The target is the glutaredoxin-like domain (DUF836) from Gammaproteobacteria.

Target sequence: MHTPVLPLLTVYTREGCHLCMEMQQELSLLQQRYSFTVEYIDIDNDVDLKQRYNTRVPVLAVGETELCYYFLETESVEAYFRTL

Starting minibinder sequence: QTMKEFLVEKFKEFIDSGKSSEEELESAVNEIANTAKKKFPDEFKIIMGNPELQYELFDGLFVESSKLATSSKQKRIMRAFIRLMMEALEKLAQ

Here is the predicted structure of the unmutated complex.
Amino acid sequence: MHTPVLPLLTVYTREGCHLCMEMQQELSLLQQRYSFTVEYIDIDNDVDLKQRYNTRVPVLAVGETELCYYFLETESVEAYFRTL
Amino acid sequence: QTMKEFLVEKFKEFIDSGKSSEEELESAVNEIANTAKKKFPDEFKIIMGNPELQYELFDGLFVESSKLATSSKQKRIMRAFIRLMMEALEKLAQ
Repeated sequence: MHTPVLPLLTVYTREGCHLCMEMQQELSLLQQRYSFTVEYIDIDNDVDLKQRYNTRVPVLAVGETELCYYFLETESVEAYFRTL
Repeated sequence: QTMKEFLVEKFKEFIDSGKSSEEELESAVNEIANTAKKKFPDEFKIIMGNPELQYELFDGLFVESSKLATSSKQKRIMRAFIRLMMEALEKLAQ
């Protein structure tokens, strides 16, 4: 028996970000339909991330590929899953 | 009246008008952004010159507009309005 390795999605986020909290809540709901994990990375703790993302948070990504930003686009996540 | 309050007021006027096409929204946003720069010139300069204040405007615009958008259609319009507005304001800040 195997425990499958779940896809890992990354959210680039900031403290006190209402859009970020909204995306987190929507991702939690989506996790009821799909099996994946999410890591949350605070961009303010990394000079390169802060420079890259600045005011454009939250960003949902897989590795170097950005799936959506500001608002969760379920279609983009579902399209990614279909490539697996 | 702050610039944020003005933008929220204009979002409410747009959804109350019954307009919903992308063309109508883009046209309205461009007009509203130009008006905001003219009406709040000092606030515009301060906010658009500071990334943290730009972020706070955008996040606050989401919070306040969310109180007004009650249907799924209005929420889609809200999201498009916010994205287009920040783009328009950034262009005007050059």

The structures and binding outcomes described here are all predictions, with no laboratory measurement behind them.

The first variant puts phenylalanine in place of Glu52, on helix 4 of the binder, and it ranks worse than the starting design. The glutamate forms a salt bridge with the target's Arg14, although it also lies near the like charge of the target's Asp44. With phenylalanine, the binder cannot be placed reliably on the target, so the new contacts are unknown. Losing the salt bridge may be the cost in this sequence. The starting design remains the current lead.

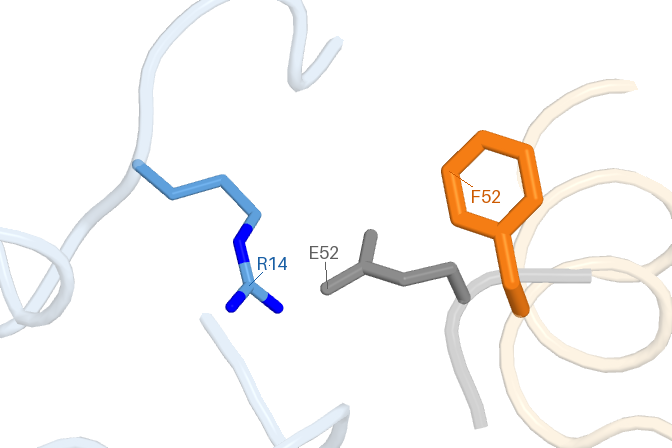
Phenylalanine (orange) in place of the binder's Glu52 (gray), with the target's Arg14 in blue. These views use one predicted model apiece and draw its polar contacts as dashes; the description keeps to bonds found in a majority of the models.

With tryptophan in place of Arg79, on binder helix 5, predicted affinity is far lower. Arginine does two jobs here, pairing its charge with the target's Glu26 and resting against the target's Phe71. The variant yields no dependable model of the complex, but a neutral indole cannot form the salt bridge, and its rigid bulk may also be hard to accommodate.

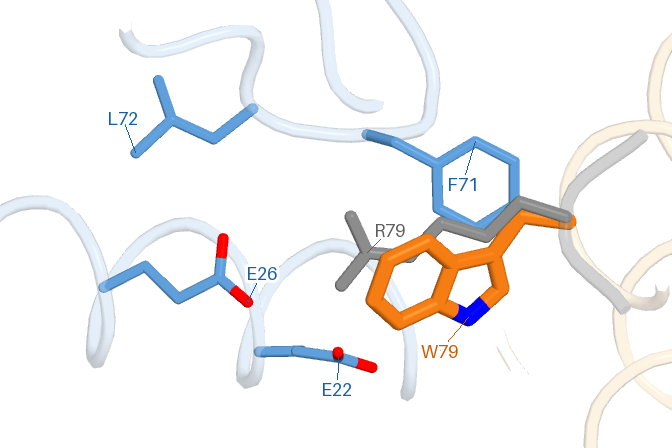
Tryptophan in place of the binder's Arg79, with target residues Glu22, Glu26, Phe71 and Leu72.

One turn along the same helix, histidine in place of Arg83 leaves the ranking about the same. The arginine makes a hydrogen bond to the backbone of the target's Tyr69 and a salt bridge with the target's Glu73. Histidine gives up both and lies against Tyr69 instead. Ring packing seems to offset the lost polar contacts, and the replacement is not carried forward.

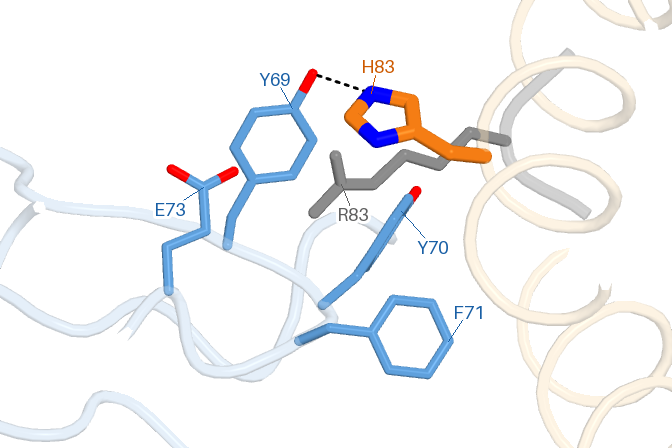
Histidine in place of the binder's Arg83, with target residues Tyr69, Tyr70, Phe71 and Glu73.

Phenylalanine in place of the binder's Arg83 also has a roughly neutral predicted effect. The same hydrogen bond and salt bridge disappear, while the new ring meets the target's Tyr69 and Tyr70. This aromatic stretch of the target apparently accepts nonpolar contact as an even trade for arginine's polar bonds. The current lead is unchanged.

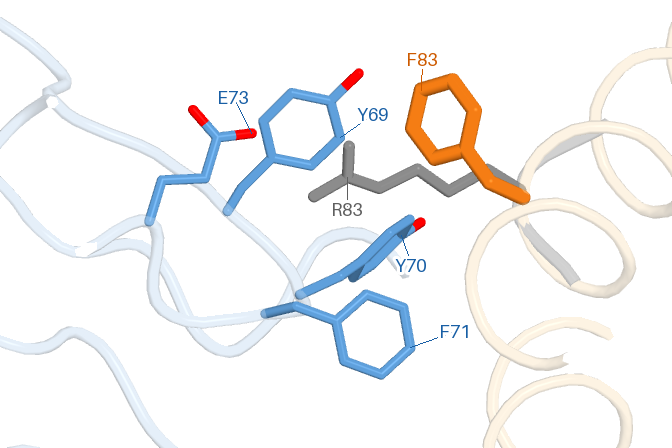
Phenylalanine in place of the binder's Arg83, shown with the target's Tyr69, Tyr70, Phe71 and Glu73.

Back on binder helix 4, asparagine in place of Phe62 brings a large predicted loss. The phenyl ring sits against His18, Leu19 and Glu22 of a target helix and Phe71 of a target loop, linking two parts of the surface. No trustworthy bound arrangement emerges for the variant. A small polar amide probably cannot cover the area that the ring buries.

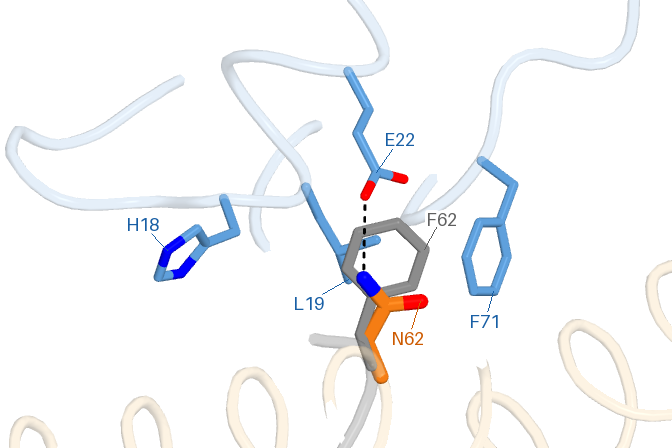
Asparagine in place of the binder's Phe62, with target residues His18, Leu19, Glu22 and Phe71.

A binder with isoleucine in place of Asp59, also on helix 4, ranks far worse. The aspartate hydrogen-bonds to the backbone of the target's His18 and Leu19, and both touches and bonds to the His18 side chain. These residues begin a helix, where exposed backbone NH groups generally welcome a negative charge. The variant's position on the target is uncertain, but isoleucine has no side-chain acceptor, which is the likely problem.

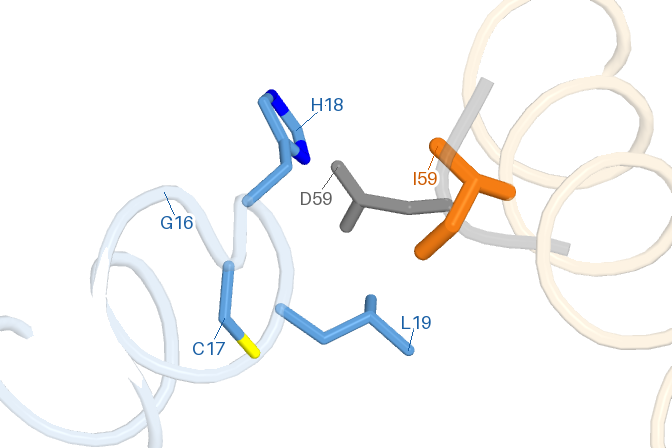
Isoleucine in place of the binder's Asp59, with target residues Gly16, Cys17, His18 and Leu19.

Predicted affinity is essentially unchanged with glutamate in place of the binder's Asp59. The longer acid still touches the target's His18 and bonds to its backbone, but loses the bonds to that side chain and to the target's Leu19.

The neighbors adjust as well. Binder Tyr55 exchanges contact with target Cys17 for Leu19 and bonds to the backbone of target Val57, while binder Phe58 reaches target Phe71. Against this, binder Glu52 loses its salt bridge to target Arg14, and binder Arg83 its bond to target Tyr69. These shifts appear to cancel out, and the current lead keeps aspartate.

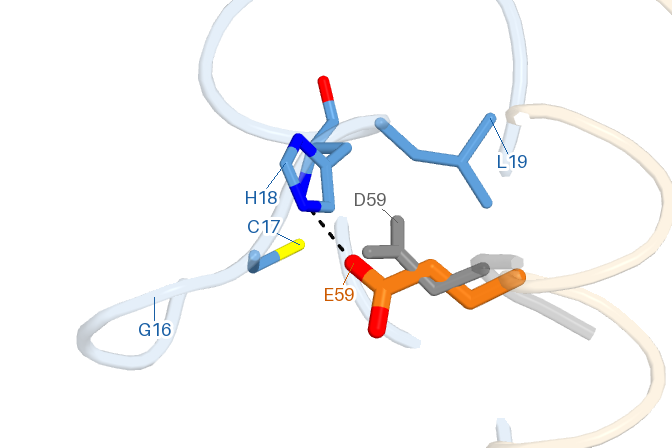
Glutamate in place of the binder's Asp59, shown with the target's Gly16, Cys17, His18 and Leu19.

The variant with tryptophan in place of the binder's Phe62 underperforms in silico. Its complex is too uncertain to show whether the contacts with the target's His18, Leu19, Glu22 and Phe71 survive. The loss is smaller than with asparagine, which suggests that a nonpolar ring is useful here but that the space suits phenyl better than the larger indole.

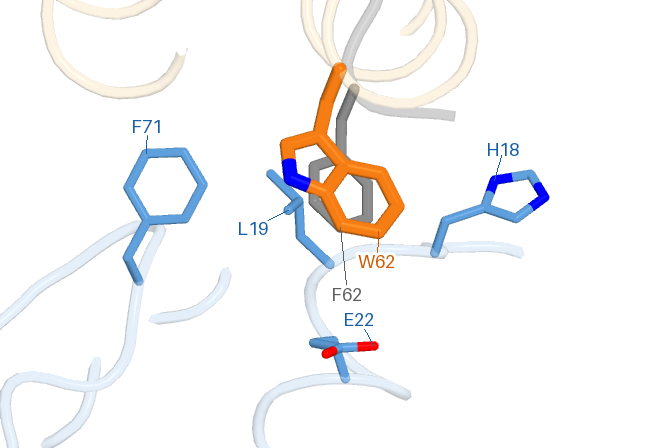
Tryptophan in place of the binder's Phe62, with target residues His18, Leu19, Glu22 and Phe71.

For asparagine in place of the binder's Asp59, the predicted effect is negative. Asparagine is nearly the same size and can still form hydrogen bonds, yet no clear binding mode emerges to show it engaging the target's His18 and Leu19. Since glutamate is tolerated in this same background, the negative charge probably matters at the start of the target helix.

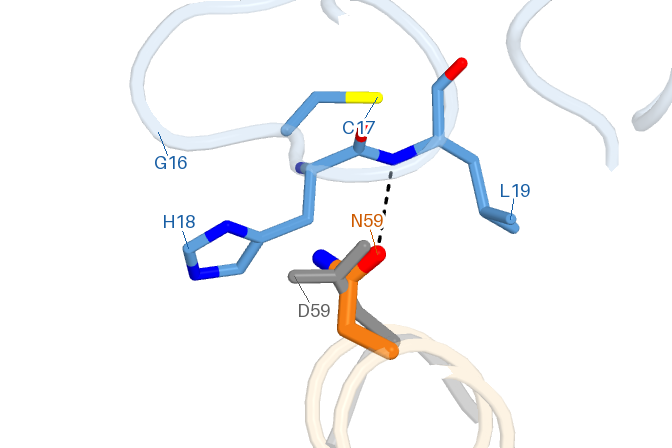
Asparagine in place of the binder's Asp59, with target residues Gly16, Cys17, His18 and Leu19.

Putting valine in place of the binder's Arg79 lowers predicted affinity. Valine cannot pair with the target's Glu26 and may be too short to reach the target's Phe71, though there is no reliable structure to confirm this. With both a small and a large neutral residue ranking below arginine, the missing charge is a plausible common cause.

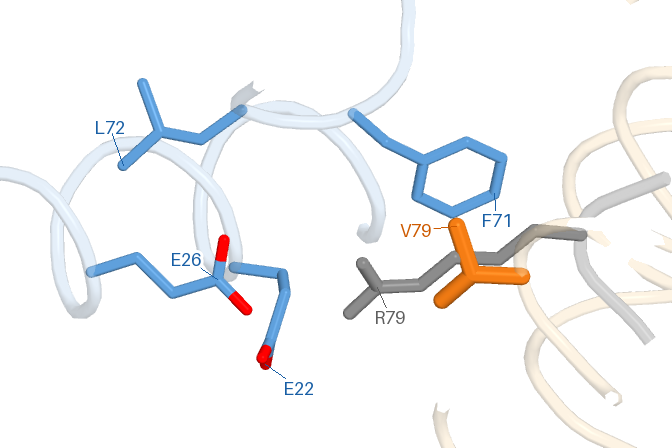
Valine in place of the binder's Arg79, shown with the target's Glu22, Glu26, Phe71 and Leu72.

Tryptophan in place of Tyr55, on binder helix 4, gives a predicted gain. Tyrosine lies against the target's loop residues Cys17, Thr55 and Val57. Tryptophan keeps these contacts, extends to the target's Arg14 and hydrogen-bonds to the Val57 backbone. The broader ring and its NH donor seem to outweigh the accompanying loss of the salt bridge between binder Glu52 and target Arg14. This variant becomes the current lead.

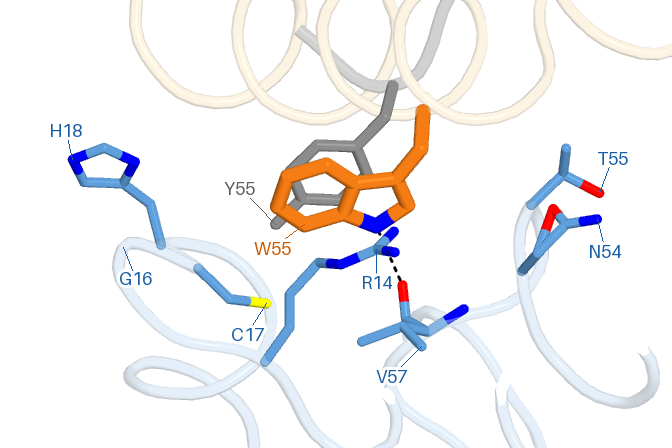
Tryptophan in place of the binder's Tyr55, with target residues including Arg14, Cys17, Thr55 and Val57.

In the binder that now carries Trp55, glutamate in place of Asp59 ranks worse than the current lead. Glutamate preserves the hydrogen bonds to the target's His18 and Leu19 but no longer packs against Leu19. Binder Glu52 regains its salt bridge with target Arg14, while Trp55 loses its bond to the backbone of target Val57. The extra methylene may shift the helix enough to disturb the indole, so a replacement that is neutral alongside tyrosine becomes costly alongside tryptophan.

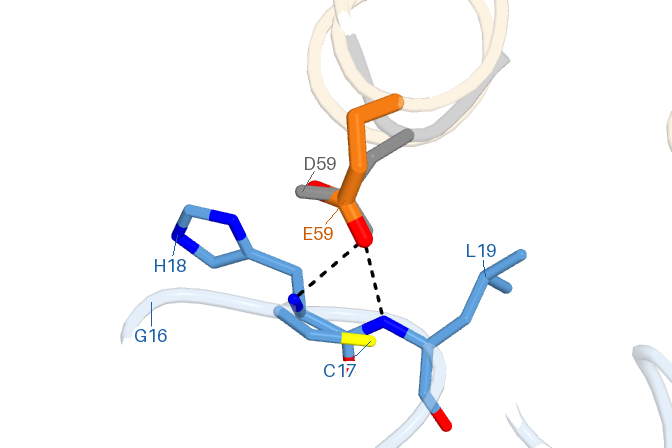
Glutamate in place of the binder's Asp59, with target residues Gly16, Cys17, His18 and Leu19.

Arginine in place of Gln54, on binder helix 4, makes no appreciable difference to predicted affinity. The glutamine only grazes the target's Thr55, and arginine finds no lasting partner on the target. This position appears peripheral, with little to lose, and the current lead retains glutamine.

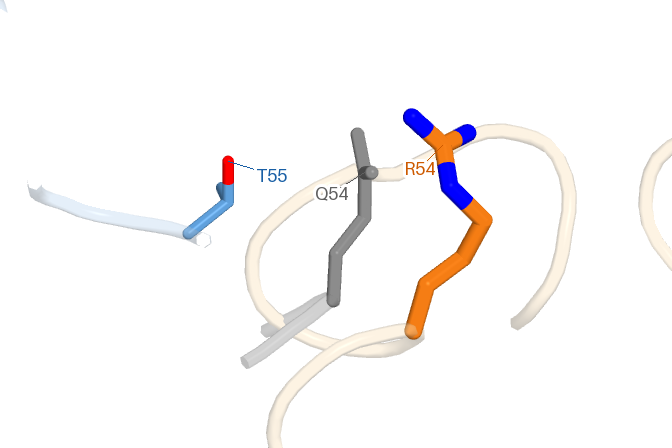
Arginine in place of the binder's Gln54, shown with the target's Thr55.

With leucine in place of the binder's Asp59, the predicted effect is strongly negative. In the current lead, aspartate nestles against the target's Cys17, His18 and Leu19 and hydrogen-bonds to His18 and Leu19. The leucine variant has no well-defined placement. Leucine resembles aspartate in shape, so the result suggests, as with isoleucine, that filling the space cannot substitute for satisfying the target's backbone donors.

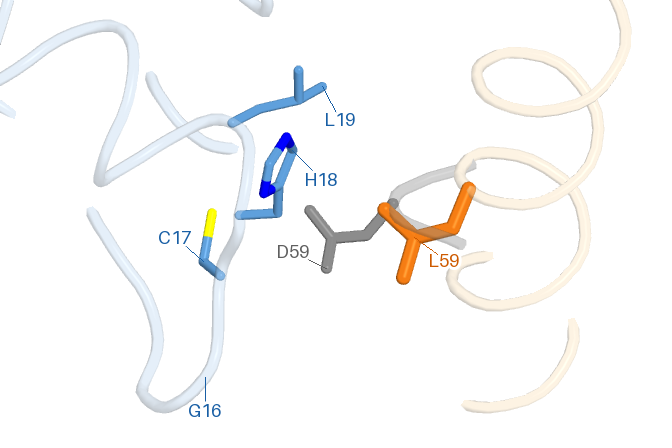
Leucine in place of the binder's Asp59, with target residues Gly16, Cys17, His18 and Leu19.

Phenylalanine in place of the binder's Arg79 underperforms the current lead in silico. In that lead, arginine forms salt bridges with the target's Glu22 and Glu26 and touches the target's Phe71. Phenylalanine keeps only the Phe71 contact, and a restored salt bridge between binder Glu52 and target Arg14 does not make up the difference. Packing alone seems insufficient beside this acidic patch.

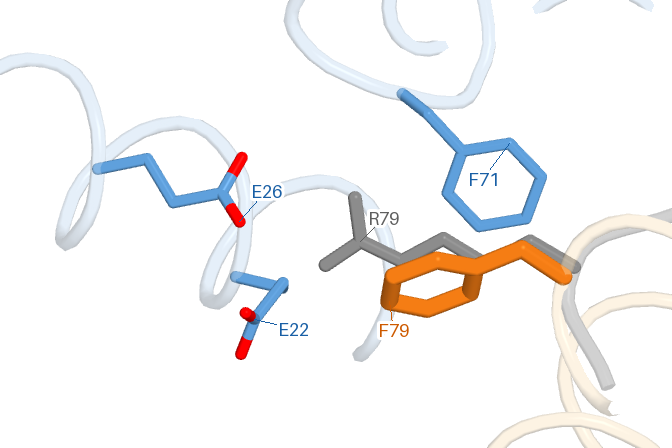
Phenylalanine in place of the binder's Arg79, with target residues Glu22, Glu26 and Phe71.

With lysine in place of the binder's Arg83, predicted affinity is far higher. Lysine gives up the hydrogen bond to the backbone of the target's Tyr69, but keeps the salt bridge with target Glu73 and lies along target Tyr69, Tyr70 and Phe71. Nearby, binder Ile82 gains contact with target Tyr70, and binder Met86 with target Thr55 and Tyr70.

Whereas histidine and phenylalanine trade charge for packing at this position, lysine supplies both, and its slimmer tip may let helix 5 settle more snugly. The variant, carrying Trp55 and Lys83, becomes the current lead.

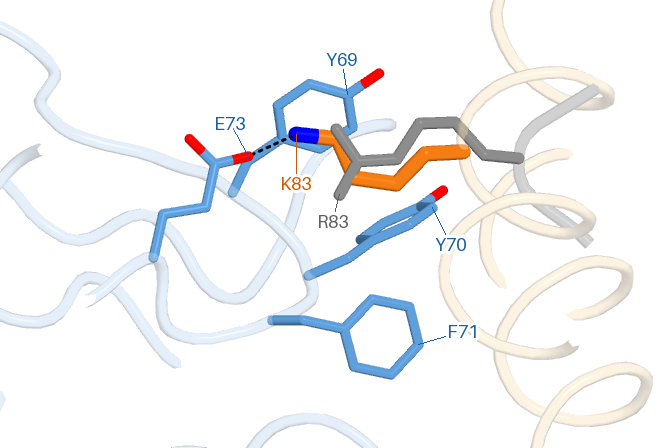
Lysine in place of the binder's Arg83, shown with the target's Tyr69, Tyr70, Phe71 and Glu73.

Serine in place of Pro51, on binder helix 4, produces a large predicted loss. Proline rests against the target's Asn54 and Thr55, whereas serine offers only a hydrogen bond to Asn54. More distant contacts also vanish: binder Asp59 with target Cys17, binder Ile82 with target Tyr70, and binder Met86 with target Thr55. The rigid ring may therefore help position both binding helices. Proline stays.

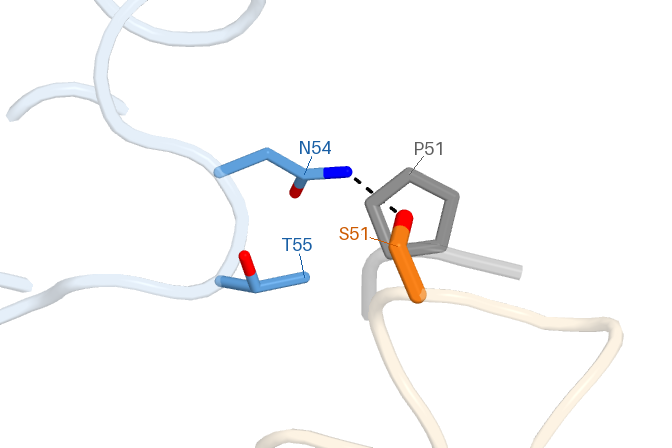
Serine in place of the binder's Pro51, with target residues Asn54 and Thr55.

On binder helix 5, tryptophan in place of Met86 ranks worse. Methionine touches the target's Thr55 and Tyr70. Tryptophan bonds to the Thr55 backbone and meets the target's Arg56, Tyr69 and Tyr70. These contacts look favorable and do not explain the result, although a flexible side chain may simply fit with less strain. The current lead keeps methionine.

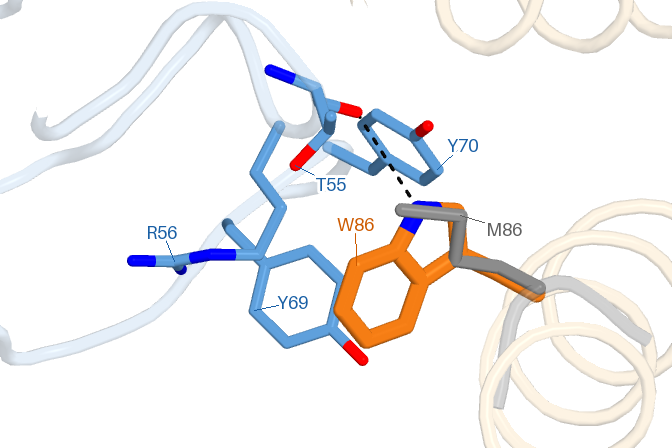
Tryptophan in place of the binder's Met86, with target residues Thr55, Arg56, Tyr69 and Tyr70.

Phenylalanine in place of Glu52, now in the binder carrying Trp55 and Lys83, outperforms the current lead in silico. Here the glutamate touches and pairs with the target's Lys50 rather than Arg14, and still lies near the target's negative Asp44. Phenylalanine removes both the attraction and the repulsion, and leans against the target's Arg14.

The same replacement ranks worse in the starting design. A plausible reading is that the Arg14 salt bridge is no longer there to lose, so packing against that arginine becomes a net benefit. The replacement is carried forward.

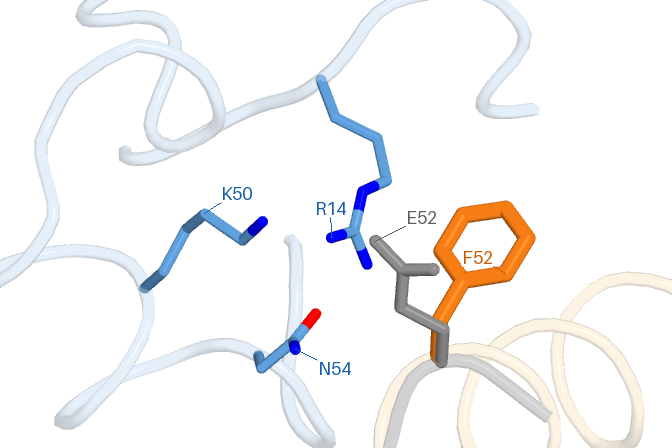
Phenylalanine in place of the binder's Glu52, shown with the target's Arg14, Lys50 and Asn54.

The best design overall combines Phe52, Trp55 and Lys83. It ranks far better than the starting design, and its interface is predicted with confidence.

Final minibinder sequence: QTMKEFLVEKFKEFIDSGKSSEEELESAVNEIANTAKKKFPDEFKIIMGNPFLQWELFDGLFVESSKLATSSKQKRIMRAFIKLMMEALEKLAQ

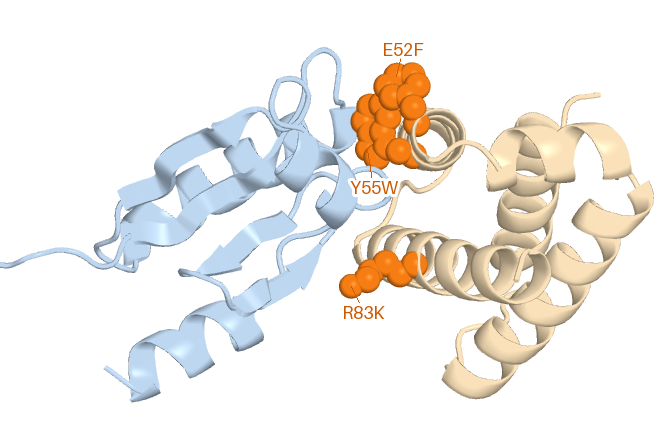
The whole final complex, with the target in pale blue, the binder in pale orange and the side chains that differ from the start as orange spheres.

The predictions favor a binder that presents two helices to this target, with charges placed precisely among nonpolar contacts. On helix 4, they favor aspartate at position 59, a short acid that bonds to the start of the target helix at His18 and Leu19. Aromatic residues flank it: phenylalanine at 62 spans that helix and the target's Phe71, and tryptophan at 55 covers the target's loops while bonding to the backbone of its Val57. Proline is preferred at 51. Phenylalanine at 52 is favored with Trp55 and Lys83 present, though not in the starting sequence, and position 54 accepts glutamine or arginine.

On helix 5, the predictions favor long, positively charged side chains that also pack. Arginine at 79 serves the target's Glu22, Glu26 and Phe71, while lysine at 83 reaches the target's Glu73 and the neighboring aromatic residues. The binder's Ile82 and Met86 add nonpolar contact around the target's Tyr70.

The choices to avoid, judged by predicted affinity, are neutral residues at binder positions 59 and 79, glutamate at 59 alongside Trp55, a small polar residue at 51 or 62, and the added bulk of tryptophan at 62 or 86.